Reading the interface between a minibinder and an EF-hand protein

Our starting design is a 63-residue minibinder whose two helices lie against an EF-hand domain-containing protein from Pentapetalae.

The target sequence is: MDKVAQYERVFNHFDANGDGKISPLELQQCVRAIGGELSLTEAEVAVEHLDSDGDGLLCLDDFVKFVDGGREEEKVNDLKEAFNMYVMDDGCGFSCITPKSLKRMLSRLGESKSVDDCKVMISRFDLNGDGVLNFDEFKVMML

The starting binder is: SPAELEYLLLRKGFFLVVKTYKILLKHAKRQGASKKSYNKLHKRFKIAYQKFVFKFFIFLLNN

Predicted complex (target, then binder):
């Protein structure tokens, strides 16, 4: 599936009324689906900033430019910030996600997984085979 | 498939959420929000990062 088709599929998933536009309510629902919180007023502010034609709604082109239009360096920095929230000081000396740190964070968020389950998750992208996930490996997963 | 759609939603949705909150933080600063109000918004942004990474790892375990 090409890049444009990927964005279109995501866009269409959230365009609940099928009118080819995303409303502030639909944007609010997108953010909630991913785990964030957004008031309708906040969604309206965001749409107003992104809305190229001034109709209070986002078309597909607005959506694509917004999600994909940032510089690569900015995207990498955003991913680094998210990665660092899962890093714990467990004596490795580097900012890494370990099976222990992953298990602890999952438990805080209501998911009870064994250390062995967490090892499996990490092993899928553990490029150097050291049993932990460094930022470069996390970045490959996301980009 | 449902799994393919979920993977796309997670990857593209992360950047949508990040960009949305960055707009809101910039808007709040421009409108003269109190330090308390700004920090509360920034904390919500950090929580969204945590929940996203959680959903992503659960997706990897299940797929």
């Amino acid at each position: 599936m090409d890049k444009v088709a990927q964005y279109e599929r995501v866009f269409n998933h959230f365009d609940a009324n099928g009118d080819g536009k995303i409303s502030p309510l639909e944007l609010q629902q997108c953010v909630r689906a991913i785990g964030g919180e957004l008031s309708l007023t906040e969604a309206e502010v965001a749409v107003e900033h992104l809305d190229s034609d001034g109709d209070g709604l986002l078309c597909l082109d607005d959506f694509v430019k917004f999600v994909d239009g940032g510089r690569e360096e900015e995207k990498v920095n955003d991913l680094k910030e998210a990665f660092n929230m899962y890093v714990m000081d467990d004596g490795c000396g580097f900012s890494c996600i370990t099976p222990k740190s992953l298990k602890r964070m999952l438990s805080r968020l209501g998911e009870s997984k064994s250390v062995d389950d967490c090892k499996v998750m990490i092993s899928r992208f553990d490029l150097n085979g050291d049993g932990v996930l460094n930022f470069d490996e996390f970045k490959v997963m996301m980009l | 498939s449902p799994a393919e759609l979920e993977y796309l939603l997670l990857r593209k949705g992360f950047f949508l959420v990040v960009k949305t909150y960055k707009i809101l933080l910039k808007h709040a600063k421009r409108q003269g929000a109190s330090k308390k109000s700004y920090n509360k918004l920034h904390k919500r942004f950090k929580i969204a990062y945590q929940k996203f990474v959680f959903k992503f790892f659960i997706f990897l375990l299940n797929n």

The binder's first helix sets L16 among target L27, F63, F66 and V67, rests F14 and F15 against target L79, and pairs lysines with target E74 and D78. Its second helix runs past target M85 and Y86 and places F57 beside target L102, M121 and L133.

Every structure and binding outcome here is computed, and none is measured. Each trial mutates the reference, the best binder so far, which at first is the starting design.

Binder T20 touches target L38, while binder L61 meets target K113, D117 and M121. Can you tell me if T20F with L61M compromises binding? Yes, predicted binding is compromised. F20 reaches target L27, V31, A46, L50 and F66, but binder L16 loses target L27 and C30, and M61 lets go of target K113. The ring may be crowding a well-placed neighbor. We keep the starting design.

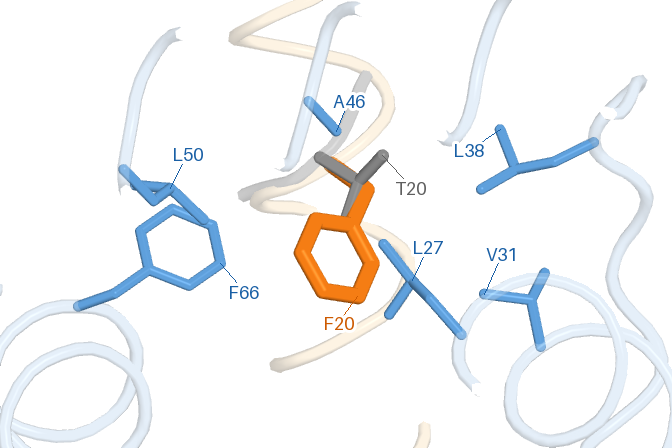
T20F is shown with the old side chain gray, the new one orange, and target L27, V31, L38, A46, L50 and F66 blue. Dashes in these pictures mark polar contacts in a single prediction; the description keeps to bonds found in a majority of the models.

Binder L9 lies against target V10, H13 and F14, and binder I23 against target H49, L50 and F66. Would you say L9I with I23L damages the interface? No, it is predicted to benefit binding. I9 keeps the same partners, while L23 adds target A46. Leucine branches farther from the backbone and may fit this patch better, though either mutation could be responsible. Both enter the reference.

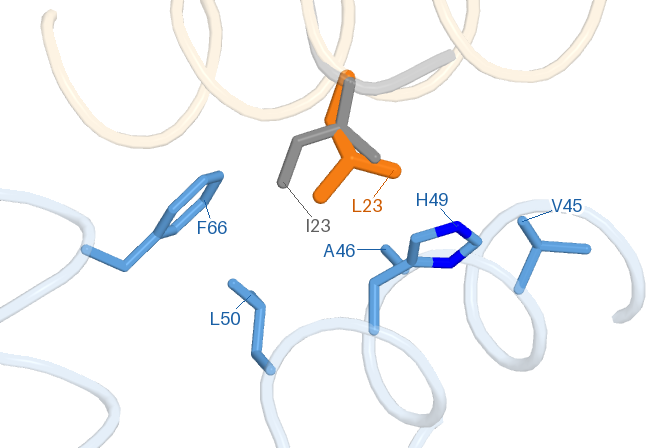
I23L is shown with target V45, A46, H49, L50 and F66.

Binder H27 rests on target V45 and H49, and binder L41 grazes target E42. How does H27E with L41E stack up against the reference? Behind it, in the prediction. E27 hydrogen-bonds to target H49 but leaves V45, and E41 brings a negative charge near target E42. Repulsion between the acids is a plausible cost, and neither mutation stays.

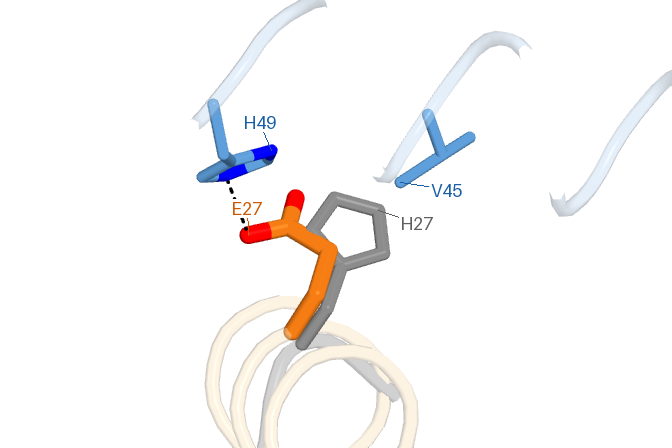
H27E is shown beside target V45 and H49.

Binder F45 has no steady partner, whereas binder F52 contacts target I34 and M142. Would F45K with F52A bind less well than the reference? No, it is predicted to bind better. K45 forms a salt bridge with target E81, and A52 only brushes target I34. Nearby, binder V53 gains target F138, and binder F57 gains target Y86 and M141. The charge pair may help, or removing a ring may let the helix settle. This becomes the reference.

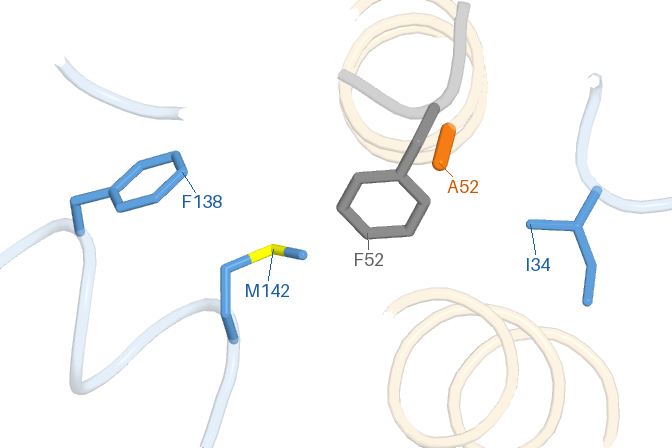
F52A is shown with target I34, F138 and M142.

Binder I9 touches target H13 and F14, and binder K22 forms salt bridges with target E74 and D78. Is the variant with I9L and K22Y a tighter or a looser binder? Far looser, as modelled. L9 regains target V10, but Y22 finds no lasting contact. Since I9L merely restores the starting residue, the lost salt bridges are the likelier cause. The reference stands.

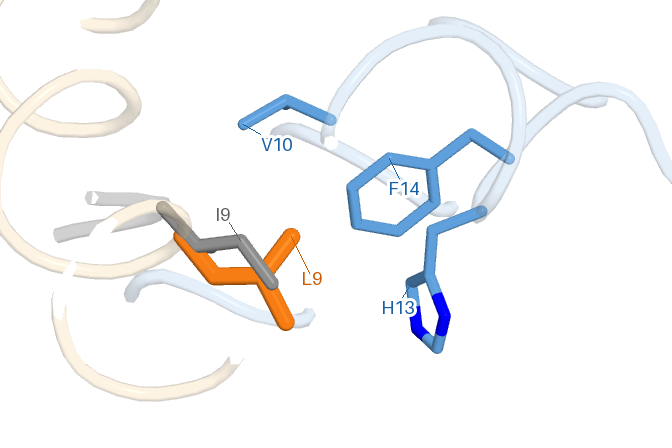
I9L is shown with target V10, H13 and F14.

Binder L16 nestles among target L27, C30, F63, F66 and V67, while binder L24 meets target E42 and V45. What is the expected outcome of L16K with L24R? Probably much diminished binding. Of those partners, K16 keeps only target V67, and it picks up target I34. R24 makes a salt bridge with target E42 but leaves V45. Putting a charge into a hydrophobic pocket likely outweighs the new pairing, and both mutations are dropped.

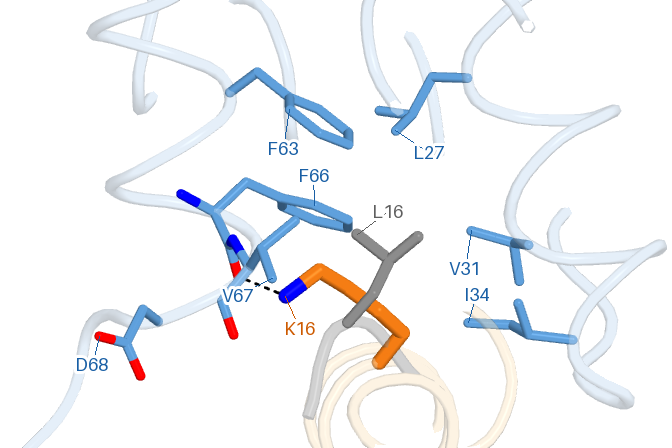
L16K is shown with target L27, V31, I34, F63, F66, V67 and D68.

Take binder L24 again, along with binder F57, which sits among target Y86, L102, M121, L133 and M141. Do L24Y and F57W compromise binding? Yes, computed binding weakens, so the reference stays. Both new residues keep the old partners, and W57 adds target I97. The contacts don't explain the loss, although larger rings might strain the fit.

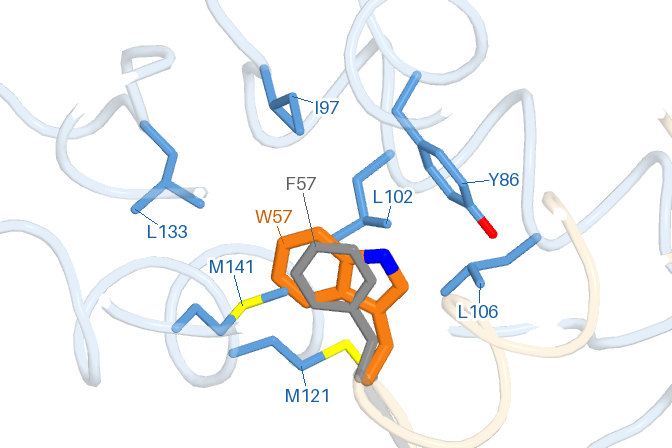
F57W is shown with target Y86, I97, L102, M121, L133 and M141.

Binder Y7 hydrogen-bonds to the backbone of target M141, and binder V18 touches target D78. Can you tell whether Y7K with V18N damages the interface? Predicted binding holds about level. K7 has no stable partner, while N18 hydrogen-bonds to target D78, and binder R11 shifts its hydrogen bond from the backbone of target L143 to that of M141. Gains and losses may cancel, and the reference is unchanged.

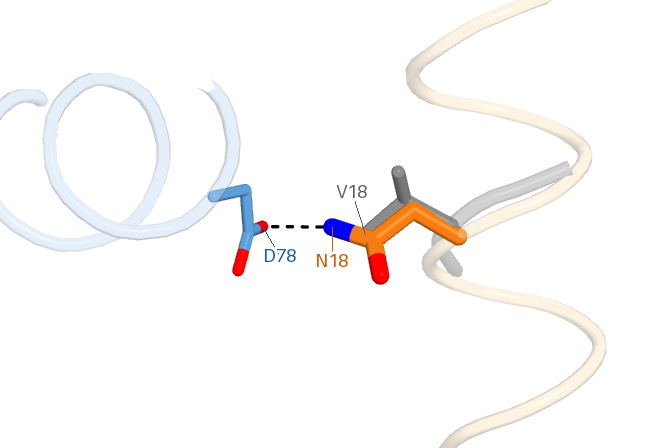
V18N is shown beside target D78.

Binder F14 lies against target L79, A82 and M142, and binder F56 against target M141 and M142. How does F14L with F56W compare with the reference? It falls behind in predicted binding and is set aside. L14 retains only target M142. W56 keeps both methionines, but binder L60 and L61 lose some packing. Leucine may underfill its site, or tryptophan may nudge the helix end outward.

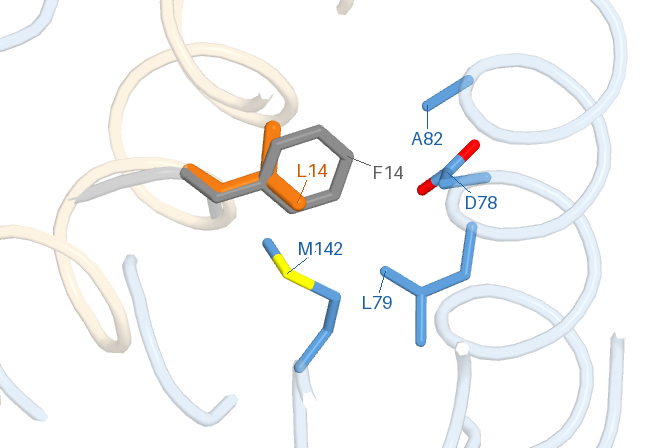
F14L is shown with target D78, L79, A82 and M142.

Binder V53 contacts target Y86 and F138, and binder L24 still meets target E42 and V45. Would L24K with V53F bind less well than the reference? Yes, far less well in the model. K24 pairs with target E42 and hydrogen-bonds to the backbone of E37, but leaves V45. F53 adds target A82. The ring may be too bulky here, or losing the leucine may be costly: each replacement of binder L24 has fared worse, though always alongside another mutation. Neither is kept.

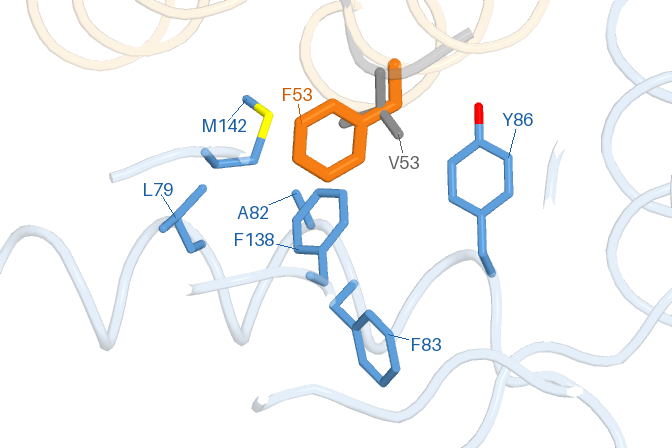
V53F is shown with target L79, A82, F83, Y86, F138 and M142.

Binder Y49 covers target E81, A82 and M85, and binder F56 leans on target M141 and M142. What should we expect from Y49T with F56I? Improved binding is the prediction, and both join the reference. T49 keeps target A82 and M85, and I56 keeps target M142. Elsewhere, binder K19 gains a hydrogen bond to the backbone of target F66, and binder Q50 settles against target Y86. Smaller side chains may allow better seating overall.

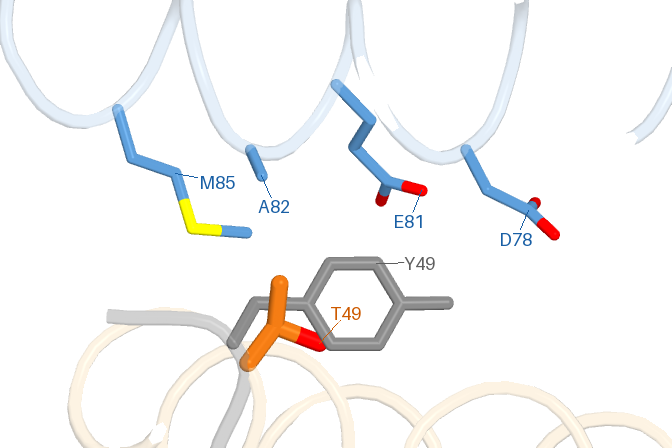
Y49T is shown with target D78, E81, A82 and M85.

Binder K12 runs along target Y7 and V10, and binder F57 occupies its pocket by target L102 and M121. Do K12F and F57Y make a tighter or a looser binder? Much looser, by prediction, so neither is retained. F12 adds target Q6 and Y57 keeps the same neighbors, while binder K19 loses its hydrogen bonds to the backbone of target F66 and G69. Burying a hydroxyl could be costly, but K12F may matter as much or more.

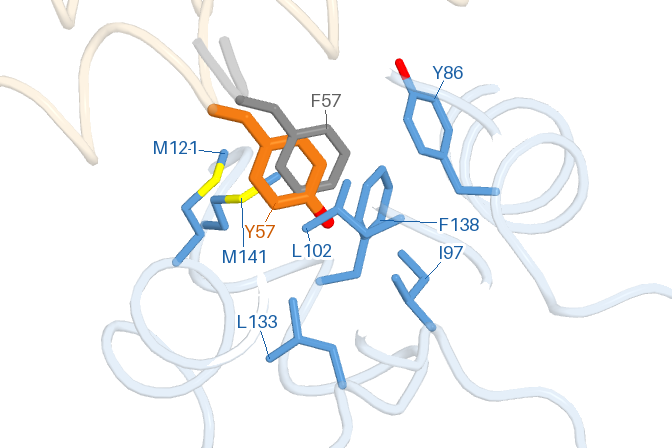
F57Y is shown with target Y86, I97, L102, M121, L133, F138 and M141.

Binder Y7 still bonds to the backbone of target M141, a residue that also lines the pocket around binder F57. Can you tell me if Y7F with F57D compromises binding? Yes, modelled binding suffers, and the reference stands. Without the hydroxyl, F7 only skims target M141. D57 hydrogen-bonds to target Y86 and touches L102, but loses M121, L133 and M141. A short, charged side chain probably suits this greasy pocket poorly.

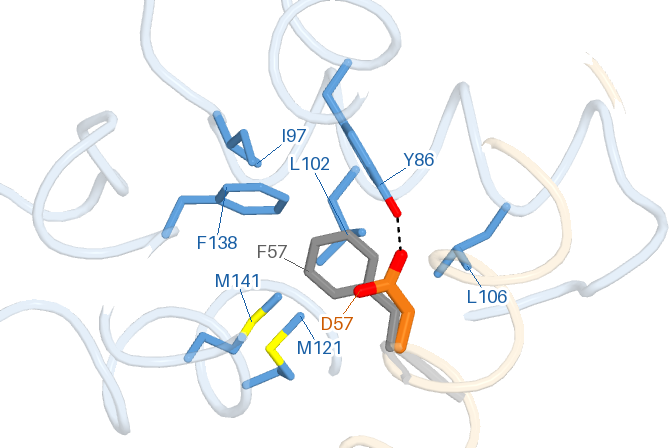
F57D is shown with target Y86, I97, L102, M121, F138 and M141.

Binder H27 contacts target V45 and H49, and binder K55 lies across target A33 and I34. Would H27R with K55Y damage the interface? No, binding is expected to hold. R27 keeps target V45 and Y55 keeps target I34, while binder I56 picks up target M141. These positions seem tolerant, but with no clear gain the reference stays.

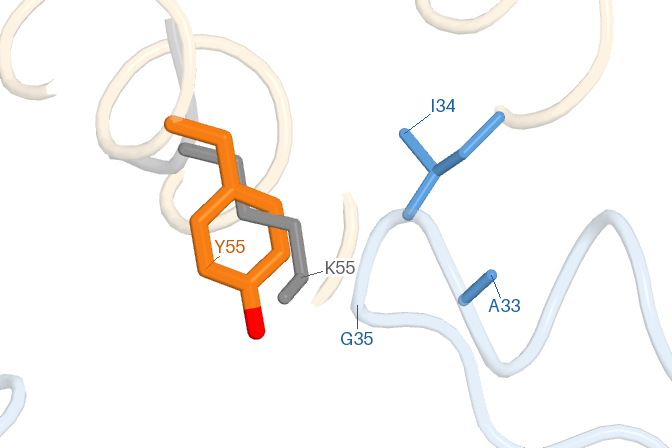
K55Y is shown with target A33, I34 and G35.

Binder T49 touches target A82 and M85. Binder F54 meets target L106, L109 and E111, and its backbone hydrogen-bonds to target Y86. How does T49F with F54L stack up against the reference? Roughly level in predicted binding, so it is not adopted. F49 adds target E81, and L54 preserves the old contacts. Unless the effects offset each other, position 49 need not be small and position 54 need not be aromatic.

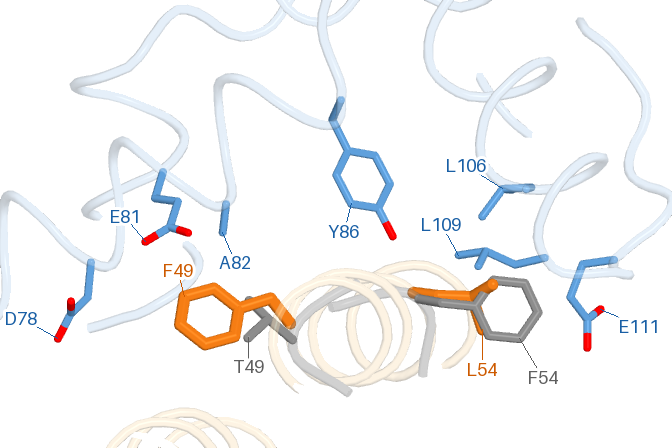
F54L and T49F are shown with target D78, E81, A82, Y86, L106, L109 and E111.

Return to binder Y7, bonded to the backbone of target M141, and binder H27, against target V45 and H49. Would Y7F with H27R bind less well than the reference? No, about as well, as computed. F7 trades the hydrogen bond for contact with target F125, and R27 touches only target V45. The hydroxyl looks dispensable, which points to F57D as the cause of the earlier loss involving Y7F. We keep the reference.

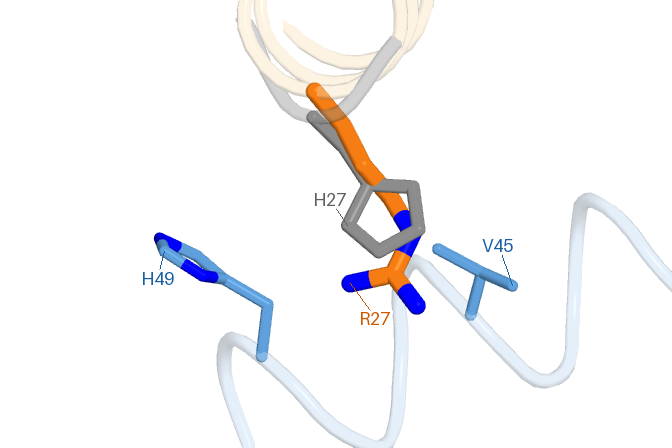
H27R is shown beside target V45 and H49.

Binder R30 hydrogen-bonds to target H49. Binder Q50 lies among target M85, Y86, M105 and L109, with its backbone bonded to Y86. Is R30K with Q50K tighter or looser? Neither; predicted affinity about matches the reference, which stays. K30 has no steady contact, and K50 retains all of the glutamine's. Lysine's long stem can probably supply similar packing, and a backbone bond needs no particular side chain.

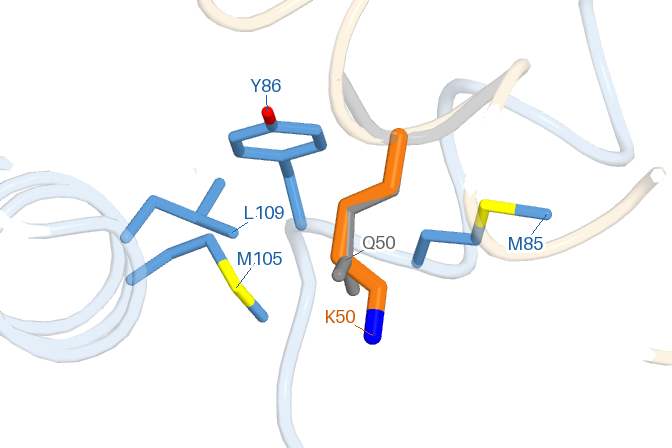
Q50K is shown with target M85, Y86, M105 and L109.

Binder K55 rests on target A33 and I34, and binder L61 on target K113, D117 and M121. What is the expected outcome of K55M with L61Q? Probably unchanged binding, and neither is carried forward. M55 only grazes its neighbors, while Q61 keeps the leucine's partners and hydrogen-bonds to target K113 and D117. This partly polar patch seems to accept an amide.

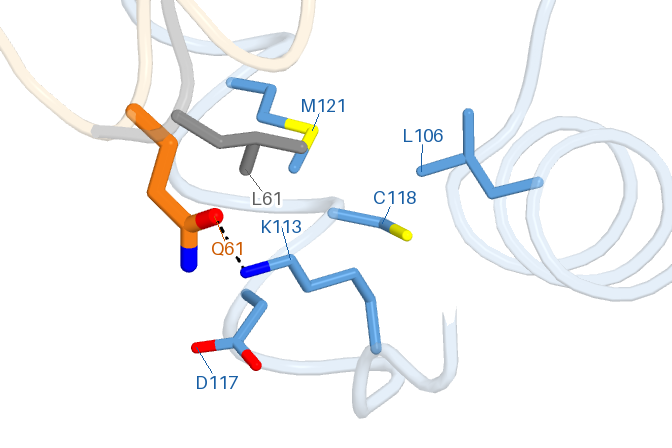
L61Q is shown with target L106, K113, D117, C118 and M121.

The best design overall carries L9I, I23L, F45K, Y49T, F52A and F56I. It is predicted to bind far better than the start, and its interface is modelled with confidence.

Its sequence is: SPAELEYLILRKGFFLVVKTYKLLLKHAKRQGASKKSYNKLHKRKKIATQKAVFKIFIFLLNN

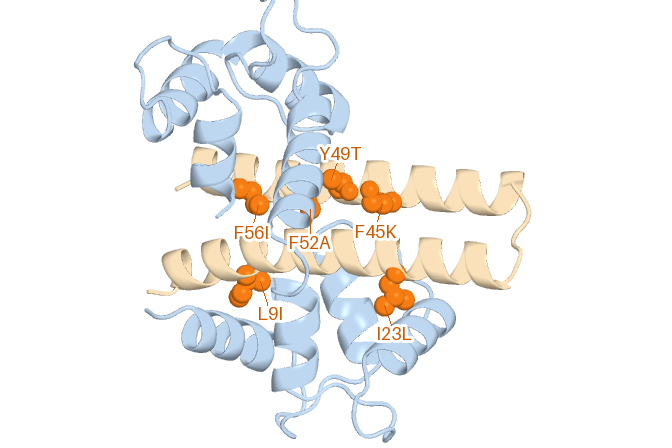
The whole final complex is shown with the target pale blue, the binder pale orange, and side chains that differ from the start as orange spheres.

So what does this target want? Mutations came in pairs, so lessons about single positions are inferences. The predictions favor hydrophobic anchors on the binder: leucine at 16 against target L27, F63, F66 and V67, phenylalanine at 14 against target L79, A82 and M142, and phenylalanine at 57 among target L102, M121 and L133. Around these they favor leucines at 23 and 24, valine at 53, and the smaller alanine and isoleucine in place of rings at 52 and 56. Lysines at binder 22 and 45 complement target D78 and E81. Binder positions 7, 18, 30, 49, 50, 54 and 55 appear more forgiving.

The predictions argue against charges at binder 16 or 57, an acid facing target E42, giving up the positive charge at binder 22, and bulkier side chains at binder 20, 53, 56 or 57. They favor side chains that match each site in size and chemistry, even where a larger one would touch more of the target.